# Mutational analysis of an antibody Fv modelled against a Rieske domain-containing protein

A lone phenylalanine stood out among the mostly charged and polar side chains of the binding site examined here. The site spanned strands, loops and a short stretch of helix on a Rieske domain-containing protein from Cytophagales. All structures and binding effects were computed, not measured, and may be mistaken.

Target sequence: MDRKQFIKACGISCLGLSTATFSLSGCASVYSVQGSVSDKTISFPKESFFETKKSGEKIARQVVVVNVDNLKFPVAVYDDGNDKYTAVWLKCSHQGNEVSVHGDSLSCSAHGSAYDRSGKVTKGPAKEDLRKFNVRSDETTIFIQLA

Starting Fv: VH: EVQLQQSGPELVQPGASVKISCKTSGYISEENWFHWVKQSHGKSLEWIGGIRPLGGKTSYKQSFKDKATLTVDKSSSTAYMELNSLTSEDSAVYYCATGRHAYWGQGTLVTVSA VL: DILLTQSPAILSVSPGERVSFSCRASQSVENYLHWFQQRINGSPRLLIEYATFLASGIPSRFSGSGSGTDFTLTINSVESEDIADYYCQQRYSSTLTFGSGTKLEIK

This is the structural model for those sequences.
């Protein structure tokens, strides 16, 4: 997946999320990070969920996209609070196209399938949920279990 | 090594409030949650709520939303829990713990008696 | 809230015996089930996280198994220092809950 293509898809889907009126609030770029793979486990820093401004202020992100060299599609990881995370594979369950992240929503631009942040189908033509991975963490690192 | 040091025991009258402190030593980033747990004598552990120092985001068990208020002072690395309108049912040991619950304070005994 | 039912309430065993603690969740908590030990007058101590992962510094005689709704903590050879109360905790939902606990006694 090209990071530039992913960012552009996010912008398009933000416009589609305005149900009653178009919002002038822009769609923020989704932060991405490169995951390390060892022994069927992807790891990435817990710090990825926080942006440190030049002032030293930290701002929390709700979602991080994890890119992995040996995985065809990235993994979206949501911070659910209380040190709980939800990891969903960004491969559309309809025809295997890449899924784009738009805040709490996930969508496939190919045929308009949509999913919530837990990967559950909210809009067809997809009929199956996205693949989820078990997640664990320690004080510094988040671990996504591939097997 | 991370250590959590809680304030000492409290003996209070019904209707009063109490504020328990939990000071951390060692490294814990402001992104990590702190949790508070109640244990009445001879009973199980009961989660009260949690707070993330970054942004002050809170989560409470419904039954404690009107009983407990969680705050944090990042400059002193100290989390606080205030319990209000105390009754004898609030007599318990109260623990603070880190987000994974890998590190726990020593507990603070609160005794509510007339 | 997700109810965690621990059974039995009391286990009484001899040193060296194998013992198992049961925790059943009222709905799936996936692998977000953790086990704690609490000795008399002590704070809870993390034993197992995410159903099966042994916490740092915990002896290898402890192990955890299960997923979804049914979970087991096992001590393969009980030692006298294992006299304690044992609790399961779920962190699947935004409201965290503990089980009622199982007391381990040594004959």
């Amino acid at each position: 997946m090209d990071r530039k293509q992913f960012i552009k898809a996010c912008g398009i889907s933000c416009l589609g999320l305005s149900t009653a009126t178009f919002s002038l609030s822009g769609c923020a770029s989704v932060y991405s990070v490169q995951g390390s793979v060892s022994d069927k486990t992807i790891s990435f820093p817990k710090e990825s969920f926080f942006e440190t401004k030049k002032s030293g202020e930290k701002i929390a992100r709700q979602v991080v996209v994890v890119n992995v060299d040996n995985l065809k599609f990235p993994v979206a990881v949501y911070d659910d609070g209380n040190d709980k995370y939800t990891a969903v594979w960004l491969k559309c369950s309809h025809q295997g196209n890449e899924v784009s992240v738009h805040g709490d929503s996930l969508s496939c631009s190919a045929h308009g399938s949509a999913y919530d942040r837990s990967g559950k189908v909210t809009k067809g033509p997809a009929k199956e949920d996205l693949r989820k991975f078990n997640v664990r963490s320690d004080e510094t690192t988040i671990f996504i279990q591939l097997a | 090594e991370v250590q959590l040091q809680q304030s000492g025991p409290e003996l209070v009258q019904p209707g009063a409030s109490v504020k328990i402190s939990c000071k951390t030593s060692g490294y814990i980033s402001e992104e990590n949650w702190f949790h508070w747990v109640k244990q009445s004598h001879g009973k199980s552990l009961e989660w009260i709520g949690g707070i993330r120092p970054l942004g002050g985001k809170t989560s409470y068990k419904q039954s404690f939303k009107d009983k407990a208020t969680l705050t944090v002072d990042k400059s002193s690395s100290t989390a606080y829990m205030e319990l209000n309108s105390l009754t004898s049912e609030d007599s318990a040991v109260y623990y603070c713990a880190t987000g994974r619950h890998a590190y726990w304070g020593q507990g603070t005994l609160v005794t509510v008696s007339a | 809230d997700i109810l965690l039912t621990q059974s039995p309430a009391i286990l009484s065993v001899s040193p060296g015996e194998r013992v198992s603690f049961s925790c059943r969740a009222s709905q799936s908590v996936e692998n977000y089930l953790h086990w704690f030990q609490q000795r008399i007058n002590g704070s809870p101590r993390l034993l197992i996280e995410y159903a099966t992962f042994l916490a740092s510094g915990i002896p290898s005689r402890f192990s955890g198994s299960g997923s979804g709704t049914d979970f087991t903590l096992t001590i393969n050879s009980v030692e006298s220092e294992d006299i304690a109360d044992y609790y399961c905790q779920q962190r699947y939902s935004s409201t965290l809950t503990f089980g009622s606990g199982t007391k381990l006694e040594i004959k």

Binder residues are marked VH or VL, and unmarked residues belong to the target. Numbering is sequential along each chain. Each design was built from, and compared with, the best one so far, called the incumbent, which was initially the starting Fv.

Design 1. VH Leu54, which packed on Phe50 and Lys58, was mutated to Glu, and VH Ala102, which grazed Glu139, to Asn. Predicted affinity was essentially unchanged, and the incumbent stayed. VH Glu54 kept the same packing, perhaps through its aliphatic stem, and VH Asn102 hydrogen-bonded to Glu139. The loss of VH Arg100 packing on Glu139 may have offset that bond.

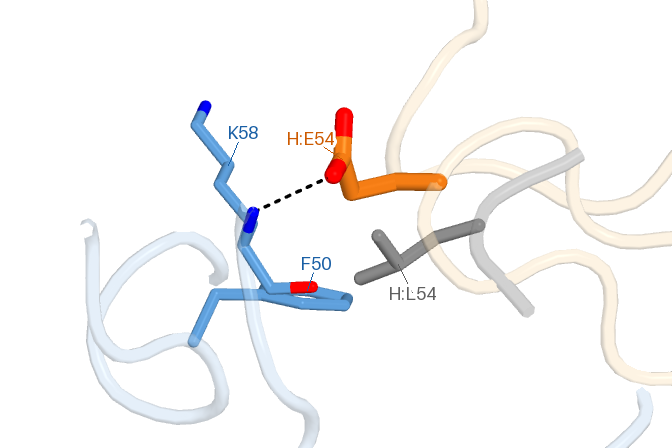
VH Leu54 to Glu beside Phe50 and Lys58, with the old side chain gray, the new one orange and target residues blue. Dashes in these pictures mark polar contacts in a single prediction; the text follows the consensus of the predictions, so the two can differ.

Design 2. The mutations were VL Tyr50 to Arg and VL Tyr92 to Phe. The first tyrosine had packed on Arg136 and hydrogen-bonded to the Ser137 backbone, and the second had packed on Lys84. Predicted affinity decreased sharply, and no reliable pose emerged. Repulsion between the new arginine and Arg136 was a plausible cause, although the two mutations were not separated.

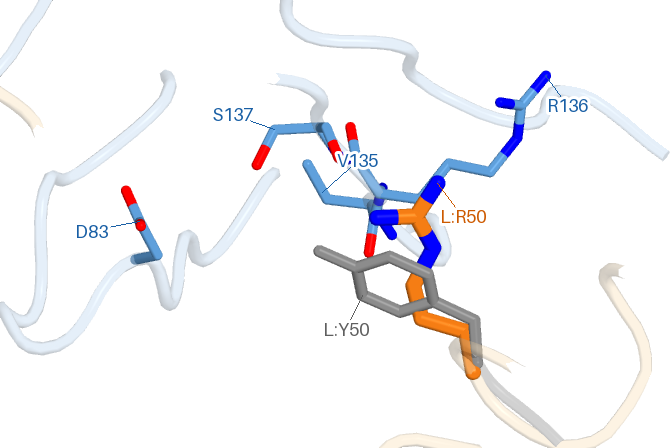
VL Tyr50 to Arg, overlaid on the incumbent's pose, with Asp83, Val135, Arg136 and Ser137.

Design 3. VH Glu31 to Ser was paired with VH Asn32 to His, both in CDR-H1. The glutamate had packed on Phe50 and Lys58 and formed a salt bridge with the lysine, but lay near the like-charged Glu47. The asparagine had hydrogen-bonded to Lys46. Predicted affinity held level. VH Ser31 touched only Phe50, VH His32 packed on Glu139, and VH Arg100 exchanged its Glu139 salt bridge for a bond to the Ser137 backbone. Relief of the repulsion with Glu47 may have balanced the losses.

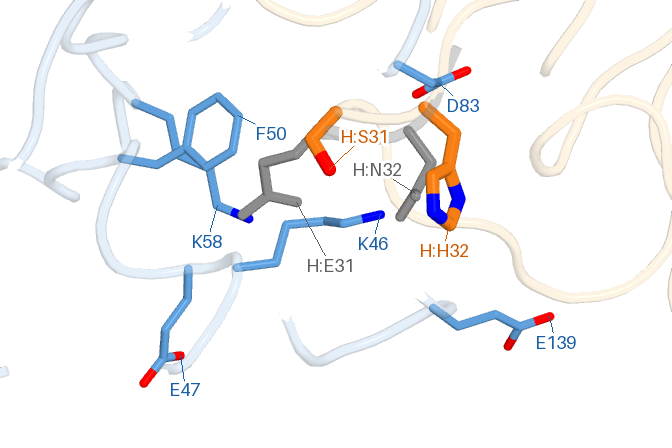
VH Glu31 to Ser and VH Asn32 to His, with Lys46, Glu47, Phe50, Lys58, Asp83 and Glu139.

Design 4. VH Arg52, salt-bridged to Asp79, was changed to Gly, and VL Phe53, packed on Arg136, to Leu. The result was a decrease in predicted affinity. The glycine made no lasting contact, and the leucine only brushed Arg136. Losing either the ion pair or the aromatic face against the arginine could have been responsible.

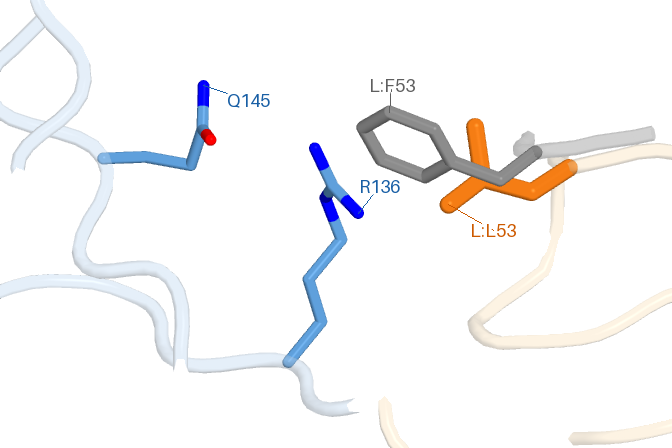
VL Phe53 to Leu, with Arg136 and Gln145.

Design 5. This design combined VH Arg100 to His with VL Ser94 to Ile. The arginine, in CDR-H3, had packed on Asp138 and Glu139 and formed a salt bridge with the latter, while the serine's backbone had bonded to Asn82. No appreciable change in predicted affinity followed. VH His100 hydrogen-bonded to Lys46 and Ser137 and packed on Asp83, Ser137 and Asp138, apparently compensating for the salt bridge. VL Ile94 kept the backbone bond, which needs no particular side chain.

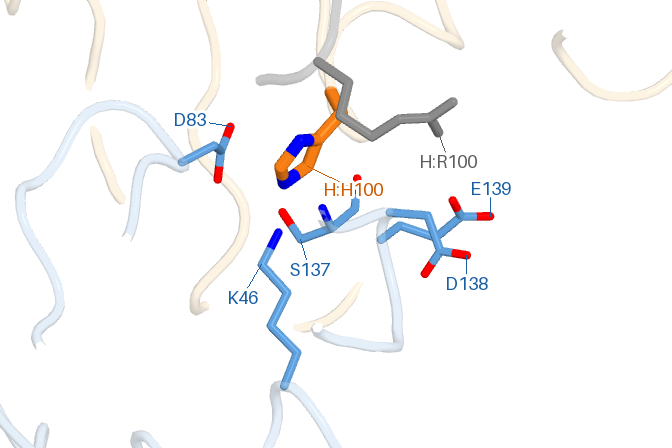
VH Arg100 to His, with Lys46, Asp83, Ser137, Asp138 and Glu139.

Design 6. VH Gly99, in marginal contact with Asp83, became Arg. VL Tyr32, which packed on Lys84 and hydrogen-bonded to the Tyr85 backbone, became Lys. There was a large decrease in predicted affinity, and the complex could not be modelled with confidence. The lysine may have repelled Lys84, or the arginine may have been too bulky for the space a glycine had occupied.

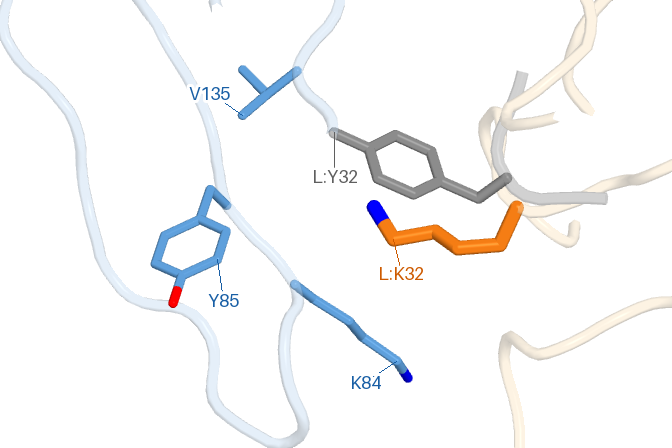
VL Tyr32 to Lys, with Lys84, Tyr85 and Val135.

Design 7. VH Glu31, lying against Phe50 and Lys58 and close to Glu47, was mutated to Trp. VH Ser59, which barely reached Asn82, was mutated to Leu. Predicted affinity increased, and this design became the incumbent. The tryptophan packed on Lys46, Glu47 and Phe50 and hydrogen-bonded to the Glu139 backbone, while the leucine packed on Gly81 and Asn82. VH Glu30 took over the Lys58 salt bridge. A broad, neutral ring probably suited the phenylalanine and the neighbouring side-chain stems better than an acid did.

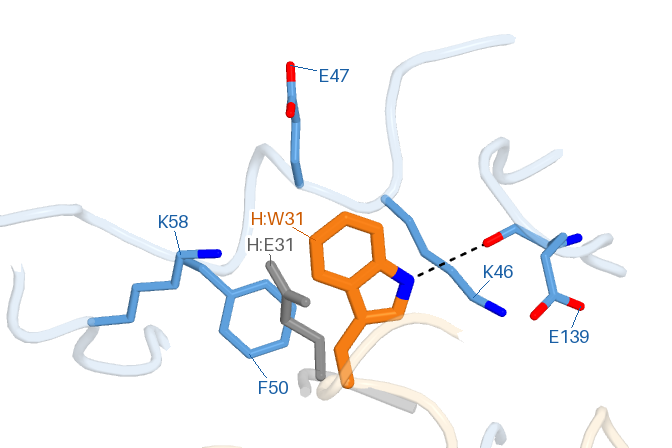
VH Glu31 to Trp, with Lys46, Glu47, Phe50, Lys58 and Glu139.

Design 8. VH Trp31 to Tyr altered the ring covering Lys46, Glu47 and Phe50, and VH Leu59 to Ser removed the leucine lying on Gly81 and Asn82. Predicted affinity remained about the same, so design 7 was retained. The tyrosine covered the same patch and hydrogen-bonded to Lys58, and the serine bonded to Asn82. Since this design differed from the starting Fv only at VH position 31, an aromatic residue there was probably the main source of the earlier gain.

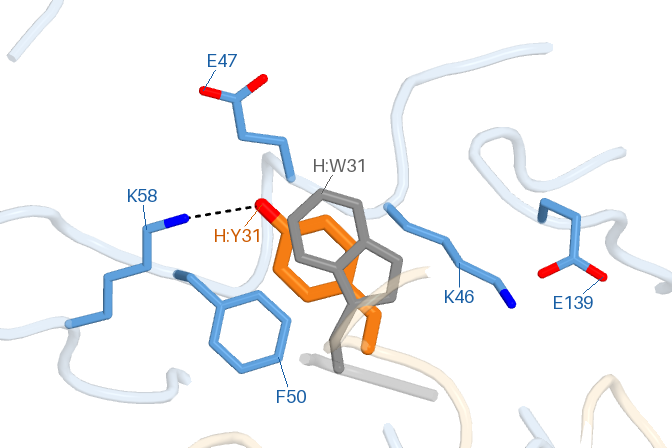
VH Trp31 to Tyr, with Lys46, Glu47, Phe50, Lys58 and Glu139.

Design 9. VH Asn32, by now hydrogen-bonded to Glu139, was changed to Ser, and VH Gly99, which just touched the same glutamate, to Ala. An increase in predicted affinity made this the new incumbent. The serine kept the hydrogen bond, the alanine's methyl group packed on Glu139, and VL Tyr32 and VL Tyr50 gained bonds to the Val135 backbone and Ser137, respectively. The two small side chains may together have fitted more closely around the glutamate.

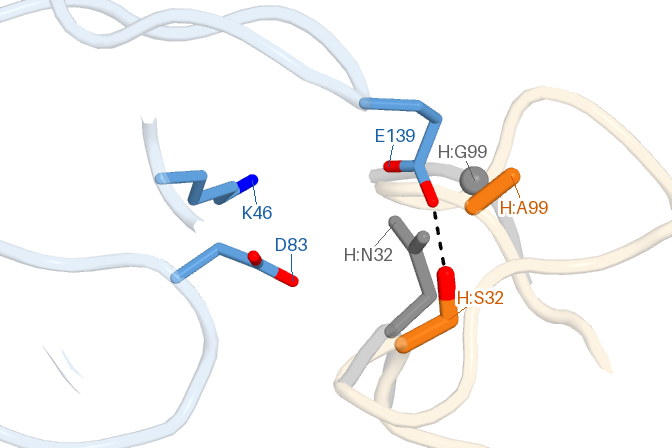
VH Asn32 to Ser and VH Gly99 to Ala, with Lys46, Asp83 and Glu139.

Design 10. The mutations were VH His35 to Asn and VL Tyr32 to Leu. The histidine had packed on Asn82, and the tyrosine had packed on Lys84 and bonded to the backbones of Tyr85 and Val135. Predicted affinity increased, and both mutations were carried forward. VH Asn35 hydrogen-bonded to Asn82, VL Leu32 still packed on Lys84, and the VL Tyr92 backbone gained a bond to that lysine. Amide pairing with Asn82 may have helped, but several hydrogen bonds were also lost, so the contacts explained the gain only in part.

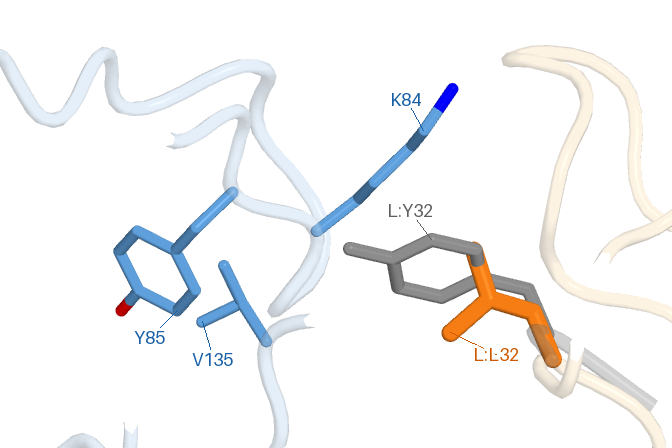
VL Tyr32 to Leu, with Lys84, Tyr85 and Val135.

Design 11. VH Trp33, which lay on Gly81 and Asn82, was replaced by Gln, and VL Phe53, on Arg136, by Ile. The pair decreased predicted affinity. The glutamine hydrogen-bonded to Asn82, but the tryptophan's packing and the VH Asn35 bond disappeared. The isoleucine still packed on Arg136. Flat rings probably suited these surfaces better, although neither mutation was tested alone.

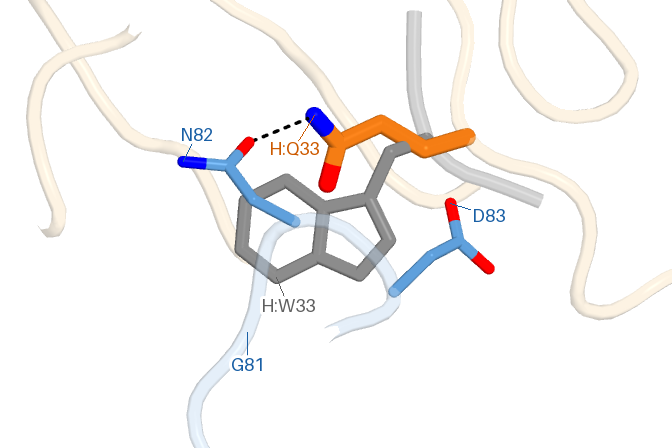
VH Trp33 to Gln, with Gly81, Asn82 and Asp83.

Design 12. VH Trp31 to Glu was combined with VH Ser32 to Asp. The tryptophan had covered Lys46, Glu47 and Phe50, and the serine had bonded to Glu139. Predicted affinity decreased. VH Glu31 returned to Phe50 and its Lys58 salt bridge, VH Asp32 found no stable partner, and VH Ala99 lost its packing on Glu139. Acids were probably ill suited to a region flanked by Glu47 and Glu139.

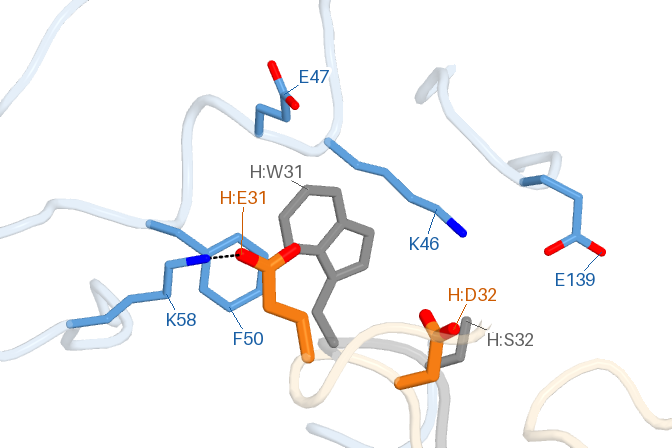
VH Trp31 to Glu and VH Ser32 to Asp, with Lys46, Glu47, Phe50, Lys58 and Glu139.

Design 13. VH Asn35, bonded to Asn82, was mutated back to His, and VH Arg100 to Thr. In this incumbent the arginine sat near the like-charged Lys46, packed on Asp83 and Ser137 through Glu139, bonded to the Ser137 backbone and formed a salt bridge with Glu139. Here predicted affinity showed a decrease. The histidine scarcely touched Asn82, and the threonine packed on Asp138 and hydrogen-bonded to Glu139 without reaching Asp83 or Ser137. These losses, along with that of the VH Arg52 salt bridge to Asp79, probably outweighed the new bonds.

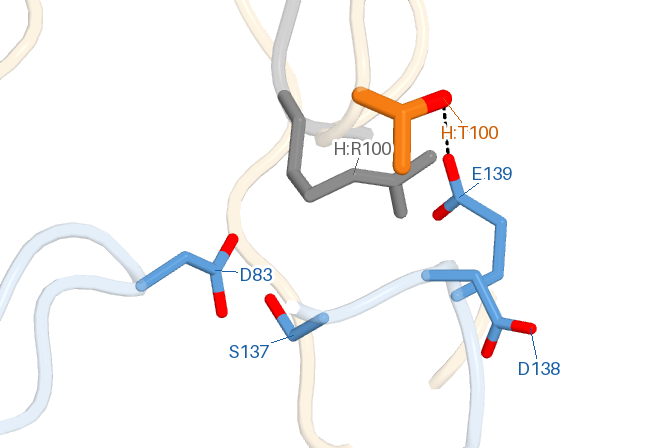
VH Arg100 to Thr, with Asp83, Ser137, Asp138 and Glu139.

Design 14. VH Arg100, spanning Asp83 and Ser137 through Glu139, was changed to Tyr, and VL Glu30, salt-bridged to Lys132, to Phe. Predicted affinity decreased substantially. The tyrosine only packed on Asp138 and Glu139, the phenylalanine merely grazed Asn134, and VH Ser32 and VH Ala99 lost contact with Glu139. Design 5 had tolerated losing the arginine's salt bridge, so the likelier cause was the absence of any polar replacement, the loss of the Lys132 pairing, or both.

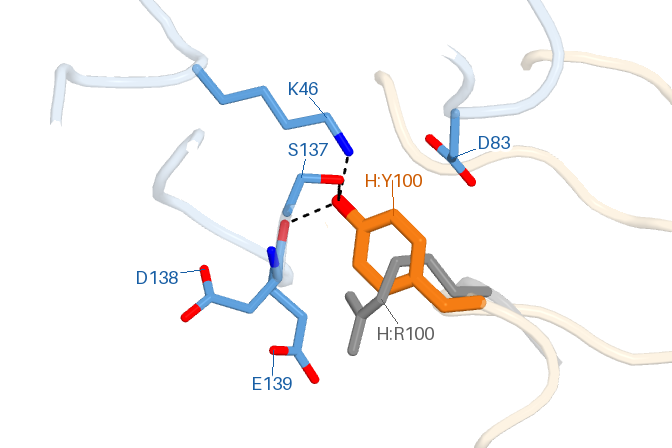
VH Arg100 to Tyr, with Lys46, Asp83, Ser137, Asp138 and Glu139.

Design 15. VH Ser32 to Glu altered a hydrogen-bond partner of Glu139, and VL Tyr92 to Val altered a residue whose backbone bonded to Lys84. A decrease in predicted affinity resulted. The valine preserved the backbone bond, though VL Leu32 no longer packed on Lys84. VH Glu32 placed a negative charge beside Glu139, and repulsion was the likely problem, consistent with the aspartate in design 12.

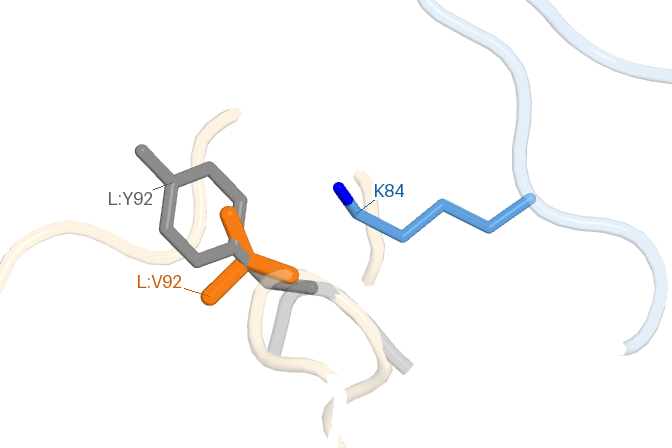
VL Tyr92 to Val, with Lys84.

Design 16. VH Ser29, at the fringe of Glu139, became Gln, and VH Ala99, packed on Glu139, became Asn. Predicted affinity hardly moved, and design 10 remained the incumbent. The glutamine packed on Glu139 and Thr140. The asparagine packed on and bonded to Glu139 while VH Ser32 lost its bond, which suggested that one donor had simply replaced another.

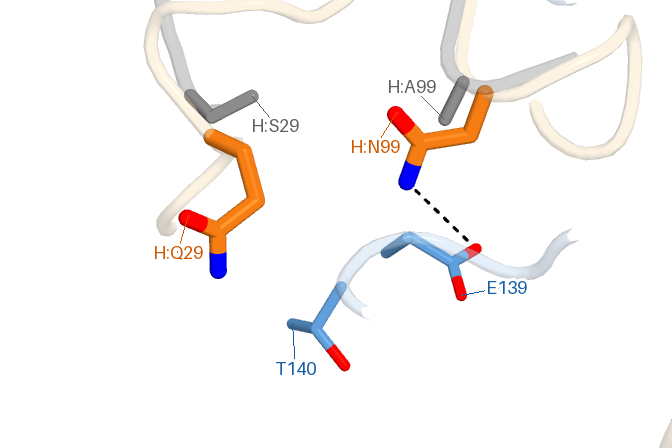
VH Ser29 to Gln and VH Ala99 to Asn, with Glu139 and Thr140.

Design 17. VH Asn35, the partner of Asn82, was mutated to Arg, and VL Leu32, which packed on Lys84, to Gly. The decrease in predicted affinity was large. The arginine packed on and bonded to Asn82 and formed a salt bridge with Asp83, but the glycine lost touch with the target and the VL Glu30 salt bridge to Lys132 disappeared. Weakened CDR-L1 contacts or crowding by the arginine may have outweighed the added interactions.

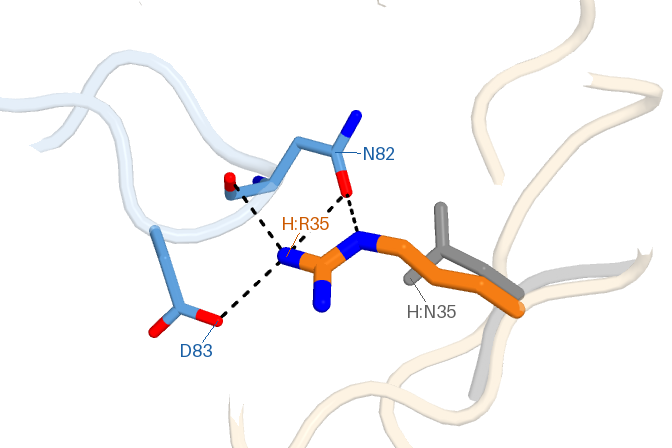
VH Asn35 to Arg, with Asn82 and Asp83.

Design 10 was the best overall, with a confidently modelled interface and a predicted affinity far above that of the starting Fv. It carried Trp31, Ser32, Asn35, Leu59 and Ala99 in VH and Leu32 in VL.

Final Fv: VH: EVQLQQSGPELVQPGASVKISCKTSGYISEWSWFNWVKQSHGKSLEWIGGIRPLGGKTLYKQSFKDKATLTVDKSSSTAYMELNSLTSEDSAVYYCATARHAYWGQGTLVTVSA VL: DILLTQSPAILSVSPGERVSFSCRASQSVENLLHWFQQRINGSPRLLIEYATFLASGIPSRFSGSGSGTDFTLTINSVESEDIADYYCQQRYSSTLTFGSGTKLEIK

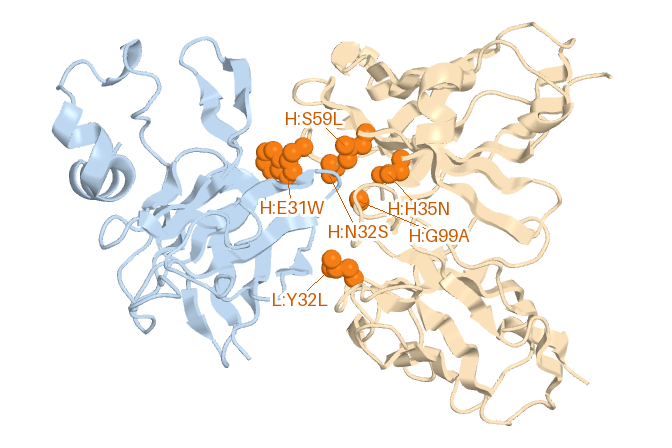
The final complex, with the target pale blue, the binder pale orange and side chains that differ from the start as orange spheres.

The predictions favored an aromatic residue, Trp or Tyr, at VH 31 over Lys46, Glu47 and Phe50. Around Glu139 they favored small, neutral residues, Ser at VH 32 and Ala or Asn at VH 99, together with Arg or His at VH 100 reaching Asp83 and Ser137. The loop around Asn82 was best met by Trp at VH 33 and Asn at VH 35. On the VL side, the preferred designs had Leu at position 32 against Lys84, and Tyr at 50 and Phe at 53 against Arg136. They also kept salt bridges from VH Glu30 to Lys58, VH Arg52 to Asp79 and VL Glu30 to Lys132.

The predictions disfavored acids at VH 31 and 32, positive charges facing Lys84 or Arg136, arginine at VH 35 or 99, and glycine in place of a contacting side chain. Because mutations were made in pairs, most of these preferences remained inferences.